Interviewer: A histidine sits among prolines in a loop of our target, the VLRF1 release factor domain-containing protein from Micrococcaceae.

The target sequence is: MAEPRTVLVSGERLAGWLERFAQRNGGYTIDAGSPGGALTLNASNGCRAVLVPPLPPAQEAAGAPSVEALTAAAGEPRAVALILVRRGGYSVGVARNGRLLASKTGTRYVQSRTAAGGWSQQRFARRRANQASSLVQAAAEHASAVFSAHPIDCVQLGGDRTLALEVLAHPALTQYAHLPRLPFTAVPDPRLAVLERAAAEAMSVRITITDPPEAAAG

The starting 65-residue minibinder is: MQRFRLEGTYEQRRAAVIKVFRALGLTDRLALWNFQQLADPGESRITMRALIRLYERLVRRAAAQ

The predicted pose of the binder on its target:
């Protein structure tokens, strides 16, 4: 039984990663039928790796993806709008070339479902809903202010999927809702350091690796 | 106003979300791409339902004006 695992590899490190992958697994072939710009590697020992560019290729320049195309895609200087939201707060920002150009971080309390005594569960649930709506409103308003000063090429969401999507769906962010998206990222409490790490990794190649079941080194 | 069914196979729910992305003016290719960036193959039915509801809200907003 082999569970897939995912790693992020910058474009500049991709060639080295491939060399090590081949050495560990006895070489590999590239599957010609990979959809969506992904590159699928089938290693001799049965290990499989799927390499996904950070964004879809512009128009399919050749159809079949290549290591060169993945490297170029990961090195493209795209302006990334970042929206990281959890119940305890949010961080929004614009990144390019792995660096934040602008950011805003904020906190909002969303009350957990602690026991409210014997009181009305409807009143308690309404208060939680109002707190979550206030968080989404604040994050969307600040994101709008931060993003509007920059041309934006793509969006990355992170944290709580439902909250992050509600922020992007907010009327203040309508112009960004149809942009290409980078992979969703699960992040802890989105403080500035978390946002900086997301910015640094945003344009990475995503590699999903499935080891052969129970196969030992041969 | 169209309502998307929240039950069904993963592929049926994926198709429903792609229809929502198309209503926002995305090509099929970009719609599929954007959906794949938000979905996790092991994601629960509750999370997928929430995603569909949020995108339905976006479609209704776009259609209202």
């Amino acid at each position: 039984m082999a569970e897939p695992r995912t790693v992020l590899v910058s474009g500049e490190r991709l060639a080295g990663w491939l060399e090590r992958f081949a050495q560990r697994n006895g070489g590999y072939t590239i599957d010609a039928g990979s959809p969506g710009g992904a590159l699928t590697l089938n290693a001799s020992n049965g290990c499989r790796a799927v390499l996904v560019p950070p964004l879809p290729p512009a128009q399919e320049a050749a159809g079949a993806p290549s290591v060169e195309a993945l490297t170029a895609a990961a090195g493209e200087p795209r302006a990334v709008a970042l929206i990281l939201v959890r119940r305890g707060g949010y961080s929004v920002g614009v990144a390019r070339n792995g660096r934040l150009l602008a950011s805003k971080t904020g906190t909002r309390y969303v009350q957990s479902r602690t026991a409210a005594g014997g009181w009305s569960q409807q009143r308690f649930a309404r208060r939680r809903a109002n707190q979550a709506s206030s968080l989404v409103q604040a994050a969307a308003e600040h994101a709008s202010a931060v993003f509007s000063a920059h041309p934006i090429d793509c969006v990355q969401l992170g944290g709580d999927r439902t909250l992050a999507l509600e922020v992007l769906a907010h009327p203040a962010l309508t112009q960004y809702a149809h942009l290409p998206r980078l992979p969703f990222t699960a992040v802890p409490d989105p403080r500035l350091a978390v946002l900086e790490r997301a910015a640094a990794e945003a344009m990475s190649v995503r590699i999903t690796i499935t080891d052969p079941p129970e196969a030992a080194a041969g | 106003m169209q309502r998307f069914r929240l039950e069904g196979t993963y592929e049926q729910r994926r198709a429903a979300v792609i229809k929502v992305f198309r209503a926002l003016g995305l090509t099929d290719r970009l719609a599929l791409w954007n959906f794949q960036q938000l979905a996790d193959p092991g994601e629960s039915r509750i999370t997928m339902r929430a995603l569909i509801r949020l995108y339905e809200r976006l479609v209704r907003r776009a259609a209202a004006q």

How do they meet?

Designer: That histidine, His178, touches binder Leu26. The binder's second helix lies against proline-rich target loops, while its third reaches target Arg161 and Leu165. All structures and outcomes here are computed, with no experimental measurement behind them.

Interviewer: How does A39P change binding?

Designer: It boosts predicted binding greatly. In the loop before the binder's third helix, alanine has no stable contact, whereas proline rests against target Arg161. Binder Arg61 also gains contact with target His178. Proline may both stiffen the loop and supply a packing surface. This candidate becomes the parent sequence.

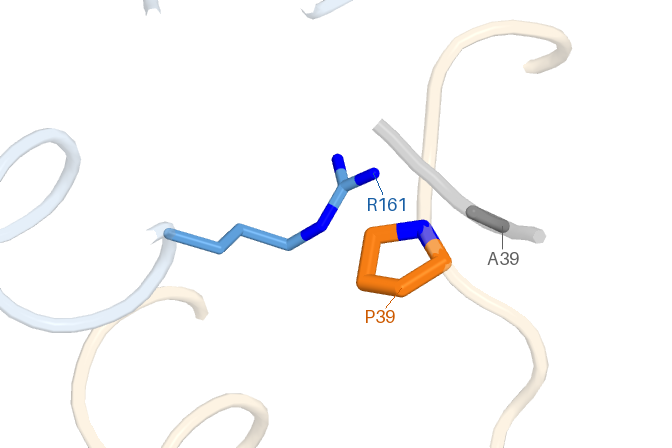
A39P beside target Arg161, with the old side chain gray, the new one orange and target residues blue. Each close-up shows one of several predicted models, with close polar atoms joined by dashes; the text goes by what most predictions agree on, which may be fewer bonds.

Interviewer: Is binding diminished with L54I?

Designer: Yes, sharply, in the prediction. Leu54, on the binder's third helix, contacts target Leu168 and Ala169; with isoleucine, no reliable binding arrangement emerges. Branching nearer the backbone may suit this helical position poorly.

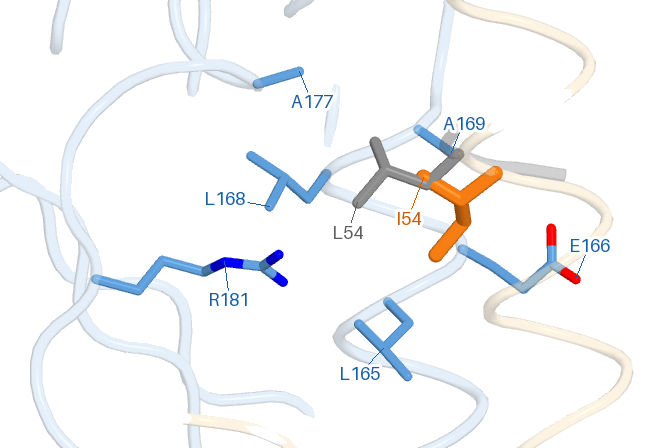
L54I near target Leu165, Leu168 and Ala169.

Interviewer: Is the L30H candidate a stronger binder than the parent sequence?

Designer: No, it is predicted to be much weaker. Either side chain on the second helix touches target Pro56 and Pro180, but contacts elsewhere disappear, including binder Pro39 with target Arg161. Polar histidine probably matches those nonpolar rings less well.

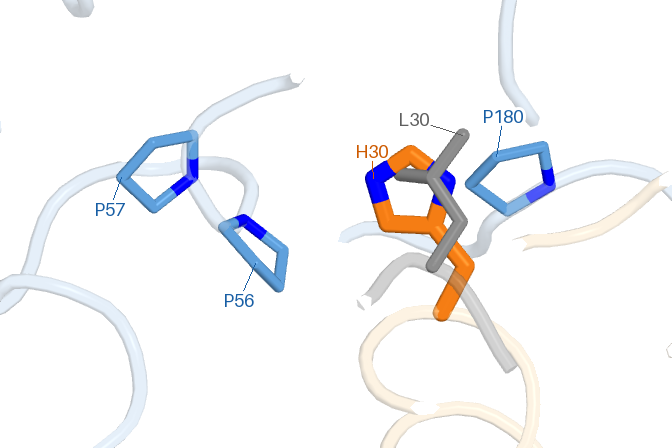
L30H with target Pro56, Pro57 and Pro180.

Interviewer: How does R29A fare?

Designer: Far worse, as modelled. Arg29, on the binder's second helix, hydrogen-bonds to the target's Pro57 backbone and lies against its Glu60. Alanine lacks both the reach and the donor groups, and the binder's placement becomes uncertain.

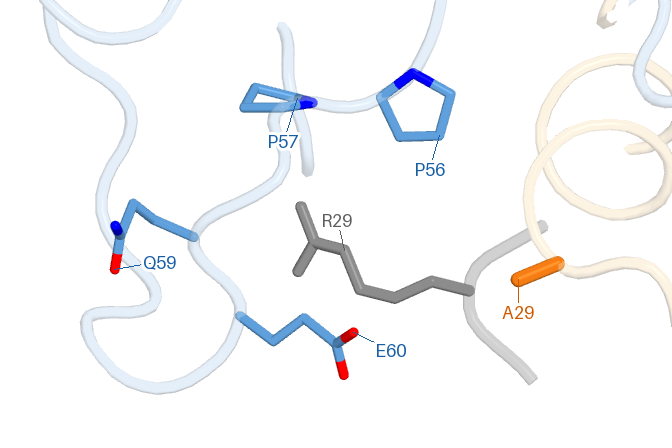
R29A overlaid on the parent pose, near target Pro57 and Glu60.

Interviewer: Would binding be better or worse after R57Y?

Designer: Much worse, by prediction. Arg57, on the binder's third helix, hydrogen-bonds to the target's Ala169 backbone and touches its Pro171. Tyrosine yields no dependable complex, perhaps because its rigid ring is hard to accommodate.

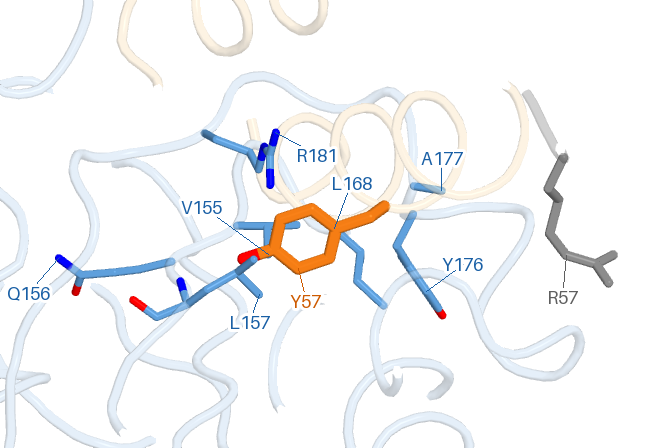
R57Y overlaid on the parent pose, with target Leu168, Tyr176 and Ala177.

Interviewer: What does T47H do to binding?

Designer: It erodes predicted binding. Thr47, on the binder's third helix, touches target Arg161 and hydrogen-bonds to target Thr162. Histidine keeps both interactions and adds packing on Thr162. Despite other gains, binder Leu24 and Leu30 lose target His178 and Pro56 respectively, which may outweigh the additions.

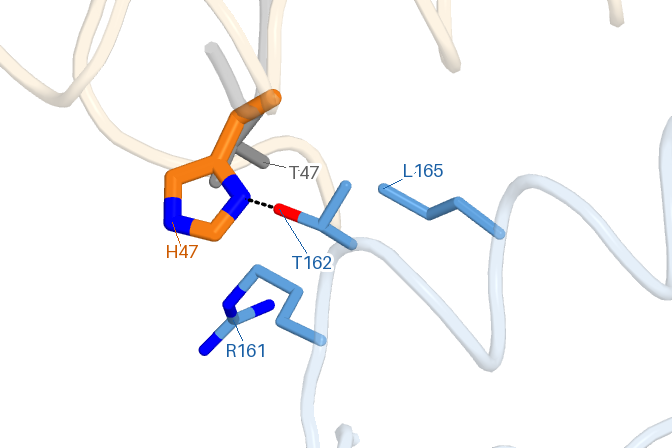
T47H with target Arg161, Thr162 and Leu165.

Interviewer: Does L58I diminish binding?

Designer: Yes, the computed loss is large. Leu58, on the binder's third helix, meets target Ala177 and His178, while isoleucine makes no lasting contact. Binder Phe21 loses His178 too. The two side chains are similarly hydrophobic, so shape seems to matter.

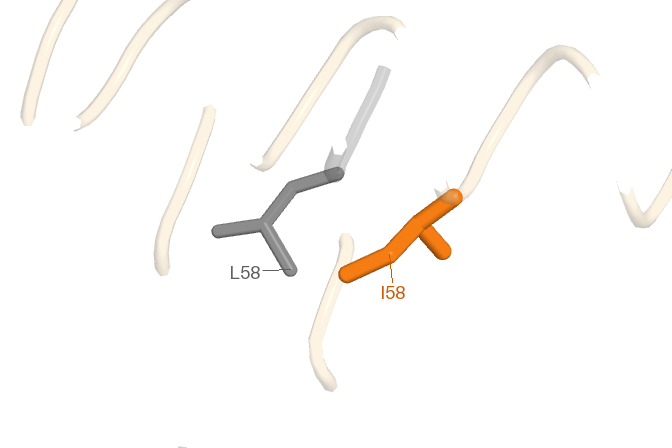
L58I, with the old binder overlaid on the new pose.

Interviewer: Does P39Q make a stronger binder?

Designer: No, a far weaker one is predicted. Glutamine loses the loop's contact with target Arg161, the binder shifts, and its Ile46 and Thr47 lose interactions with target Thr162. Both alanine and glutamine trail proline, consistent with a benefit from loop rigidity.

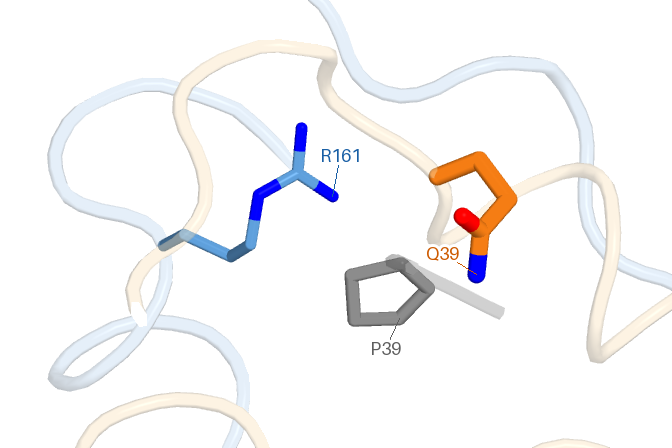
P39Q beside target Arg161.

Interviewer: How does L26A compare with the parent sequence?

Designer: It is expected to fare far worse. Leu26, in a binder loop, leans on target His178. Alanine is probably too small to cover that ring, and no convincing binding mode remains.

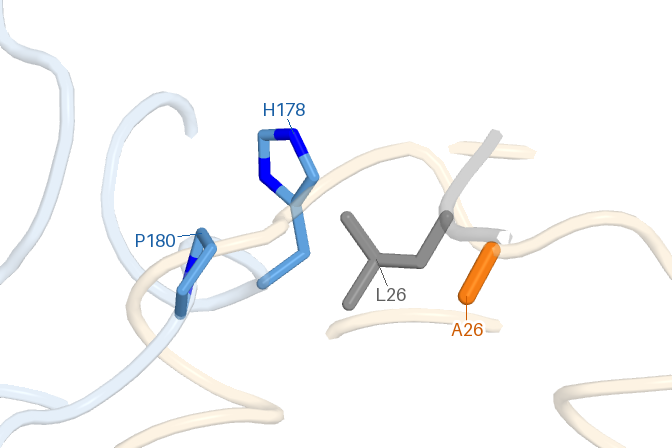
L26A overlaid on the parent pose, near target His178 and Pro180.

Interviewer: Better or worse with R29N?

Designer: Much worse in the model, with no trustworthy placement. Asparagine can donate hydrogen bonds, but it is neutral and probably too short to replace arginine against target Pro57 and Glu60.

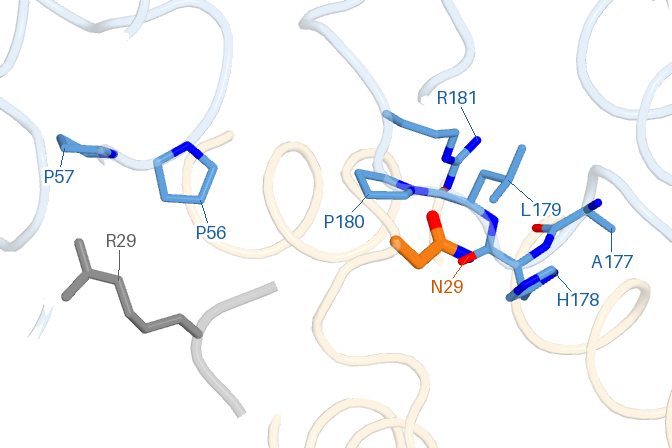
R29N overlaid on the parent pose, with target Pro56, Pro57 and Pro180.

Interviewer: How does E56R affect binding?

Designer: It severely erodes predicted binding, leaving no reliable complex. Glu56, on the binder's third helix, has no persistent target partner, so the contacts don't explain the cost of this charge reversal.

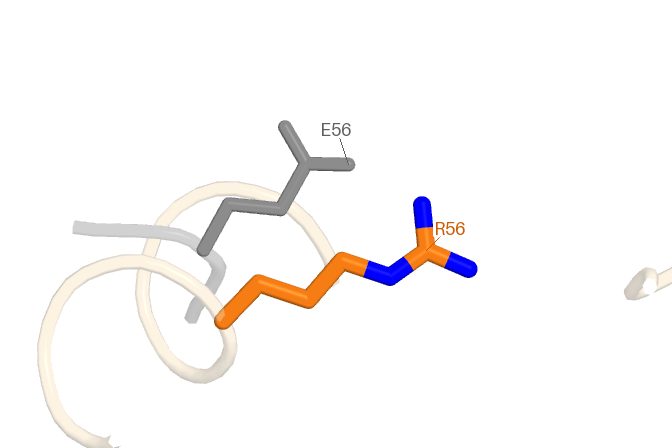
The E56R substitution in close-up.

Interviewer: Is binding diminished with R57E?

Designer: No, it is predicted to be enhanced. Glutamate gives up arginine's contacts with target Ala169 and Pro171 and forms no steady replacements. The binder shifts: its Asn34 gains packing on target Arg181, and its Gln37 gains hydrogen bonds with target Arg161 and Arg181, although some packing on target His178 and Pro56 is lost. The benefit may come from this repositioning, since tyrosine shows that simply removing arginine is insufficient. The parent sequence is now A39P/R57E.

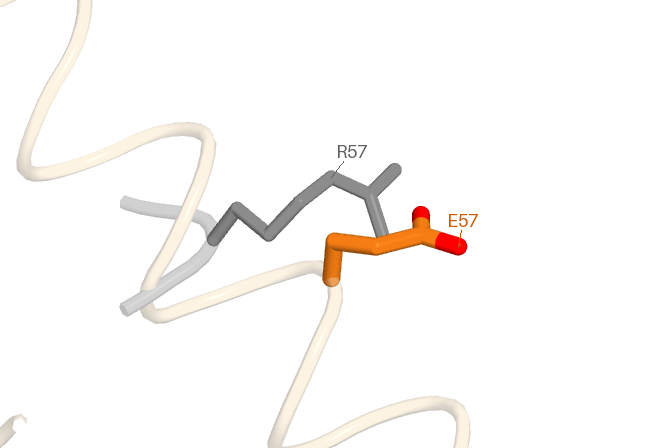
R57E, with the old binder overlaid on the new pose.

Interviewer: Is the R49K candidate stronger than that?

Designer: No, it is modelled as far weaker, with an uncertain placement. Arg49, on the binder's third helix, forms a salt bridge with target Glu166. Lysine keeps the charge, suggesting that arginine's reach or broad hydrogen-bonding tip matters.

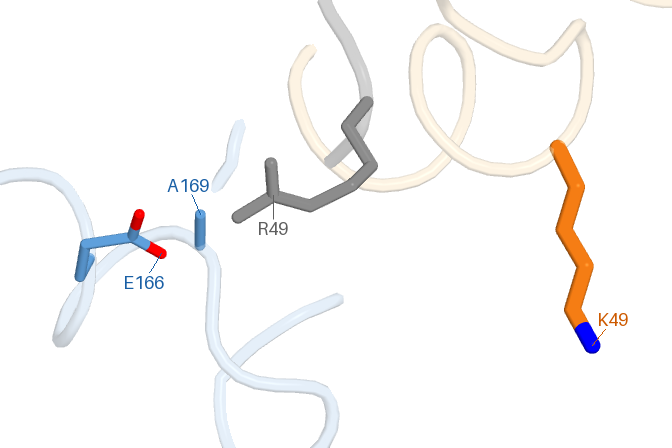
R49K overlaid on the parent pose, near target Glu166 and Ala169.

Interviewer: How does A50K fare?

Designer: Far worse, according to the prediction. Ala50, on the binder's third helix, sits against target Ala169. That close fit probably leaves no room for a long, charged lysine, and no credible arrangement emerges.

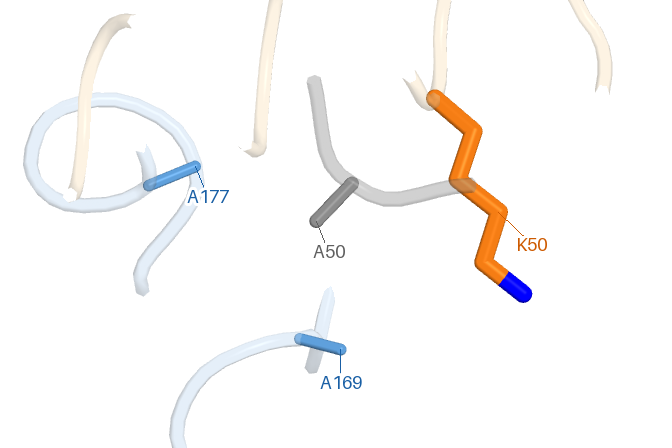
A50K overlaid on the parent pose, near target Ala169 and Ala177.

Interviewer: Would it bind better or worse after R29L?

Designer: Much worse is the expectation, without a dependable pose. Leucine can form neither arginine's hydrogen bond to target Pro57 nor its salt bridge with target Glu60. Alongside alanine and asparagine, this suggests a need for length and positive charge.

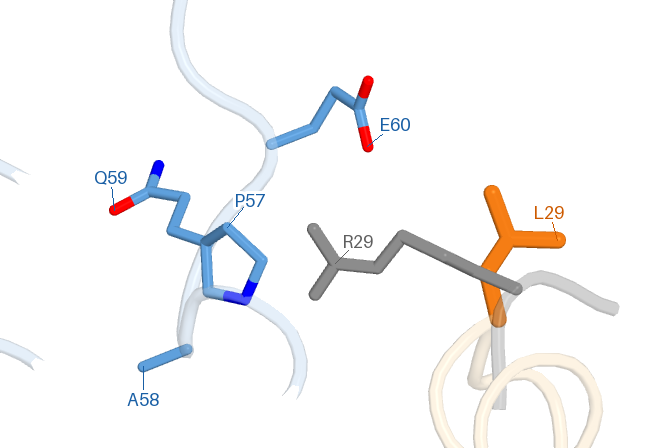
R29L overlaid on the parent pose, near target Pro57 and Glu60.

Interviewer: Which candidate is best overall?

Designer: A39P/R57E, which has a confidently modelled interface and is predicted to bind far better than the start.

Its sequence is: MQRFRLEGTYEQRRAAVIKVFRALGLTDRLALWNFQQLPDPGESRITMRALIRLYEELVRRAAAQ

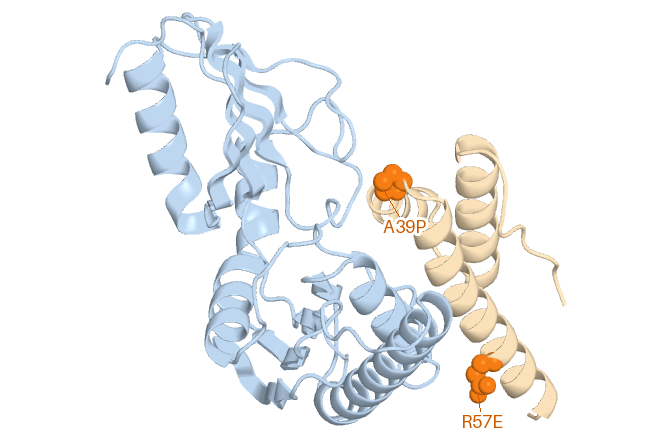
The whole A39P/R57E complex, with the target pale blue, the binder pale orange and the substituted side chains as orange spheres.

Interviewer: What does this target want from a binder?

Designer: Along the target's loops, the predictions favor binder Leu26 against His178, nonpolar Leu30 against Pro180, and Arg29 reaching Pro57 and Glu60. Binder Trp33 covers the target's Pro53 to Pro56 stretch and, with Asn34 and Gln37, hydrogen-bonds to the target's Arg181 backbone, though no substitution tests those three.

Along the target's helices, they favor binder Pro39 near Arg161, Arg49 paired with Glu166, and small Ala50 facing Ala169. The binder's third helix does better with leucine than isoleucine at 54 and 58, and with glutamate at 56 and 57, even without direct contact.

They disfavor shortening the binder's Arg29 or Leu26, crowding its Ala50, and placing histidine at its positions 30 or 47. Even swaps that preserve charge or hydrophobicity can be costly, so the predictions favor preserving side-chain shape as well.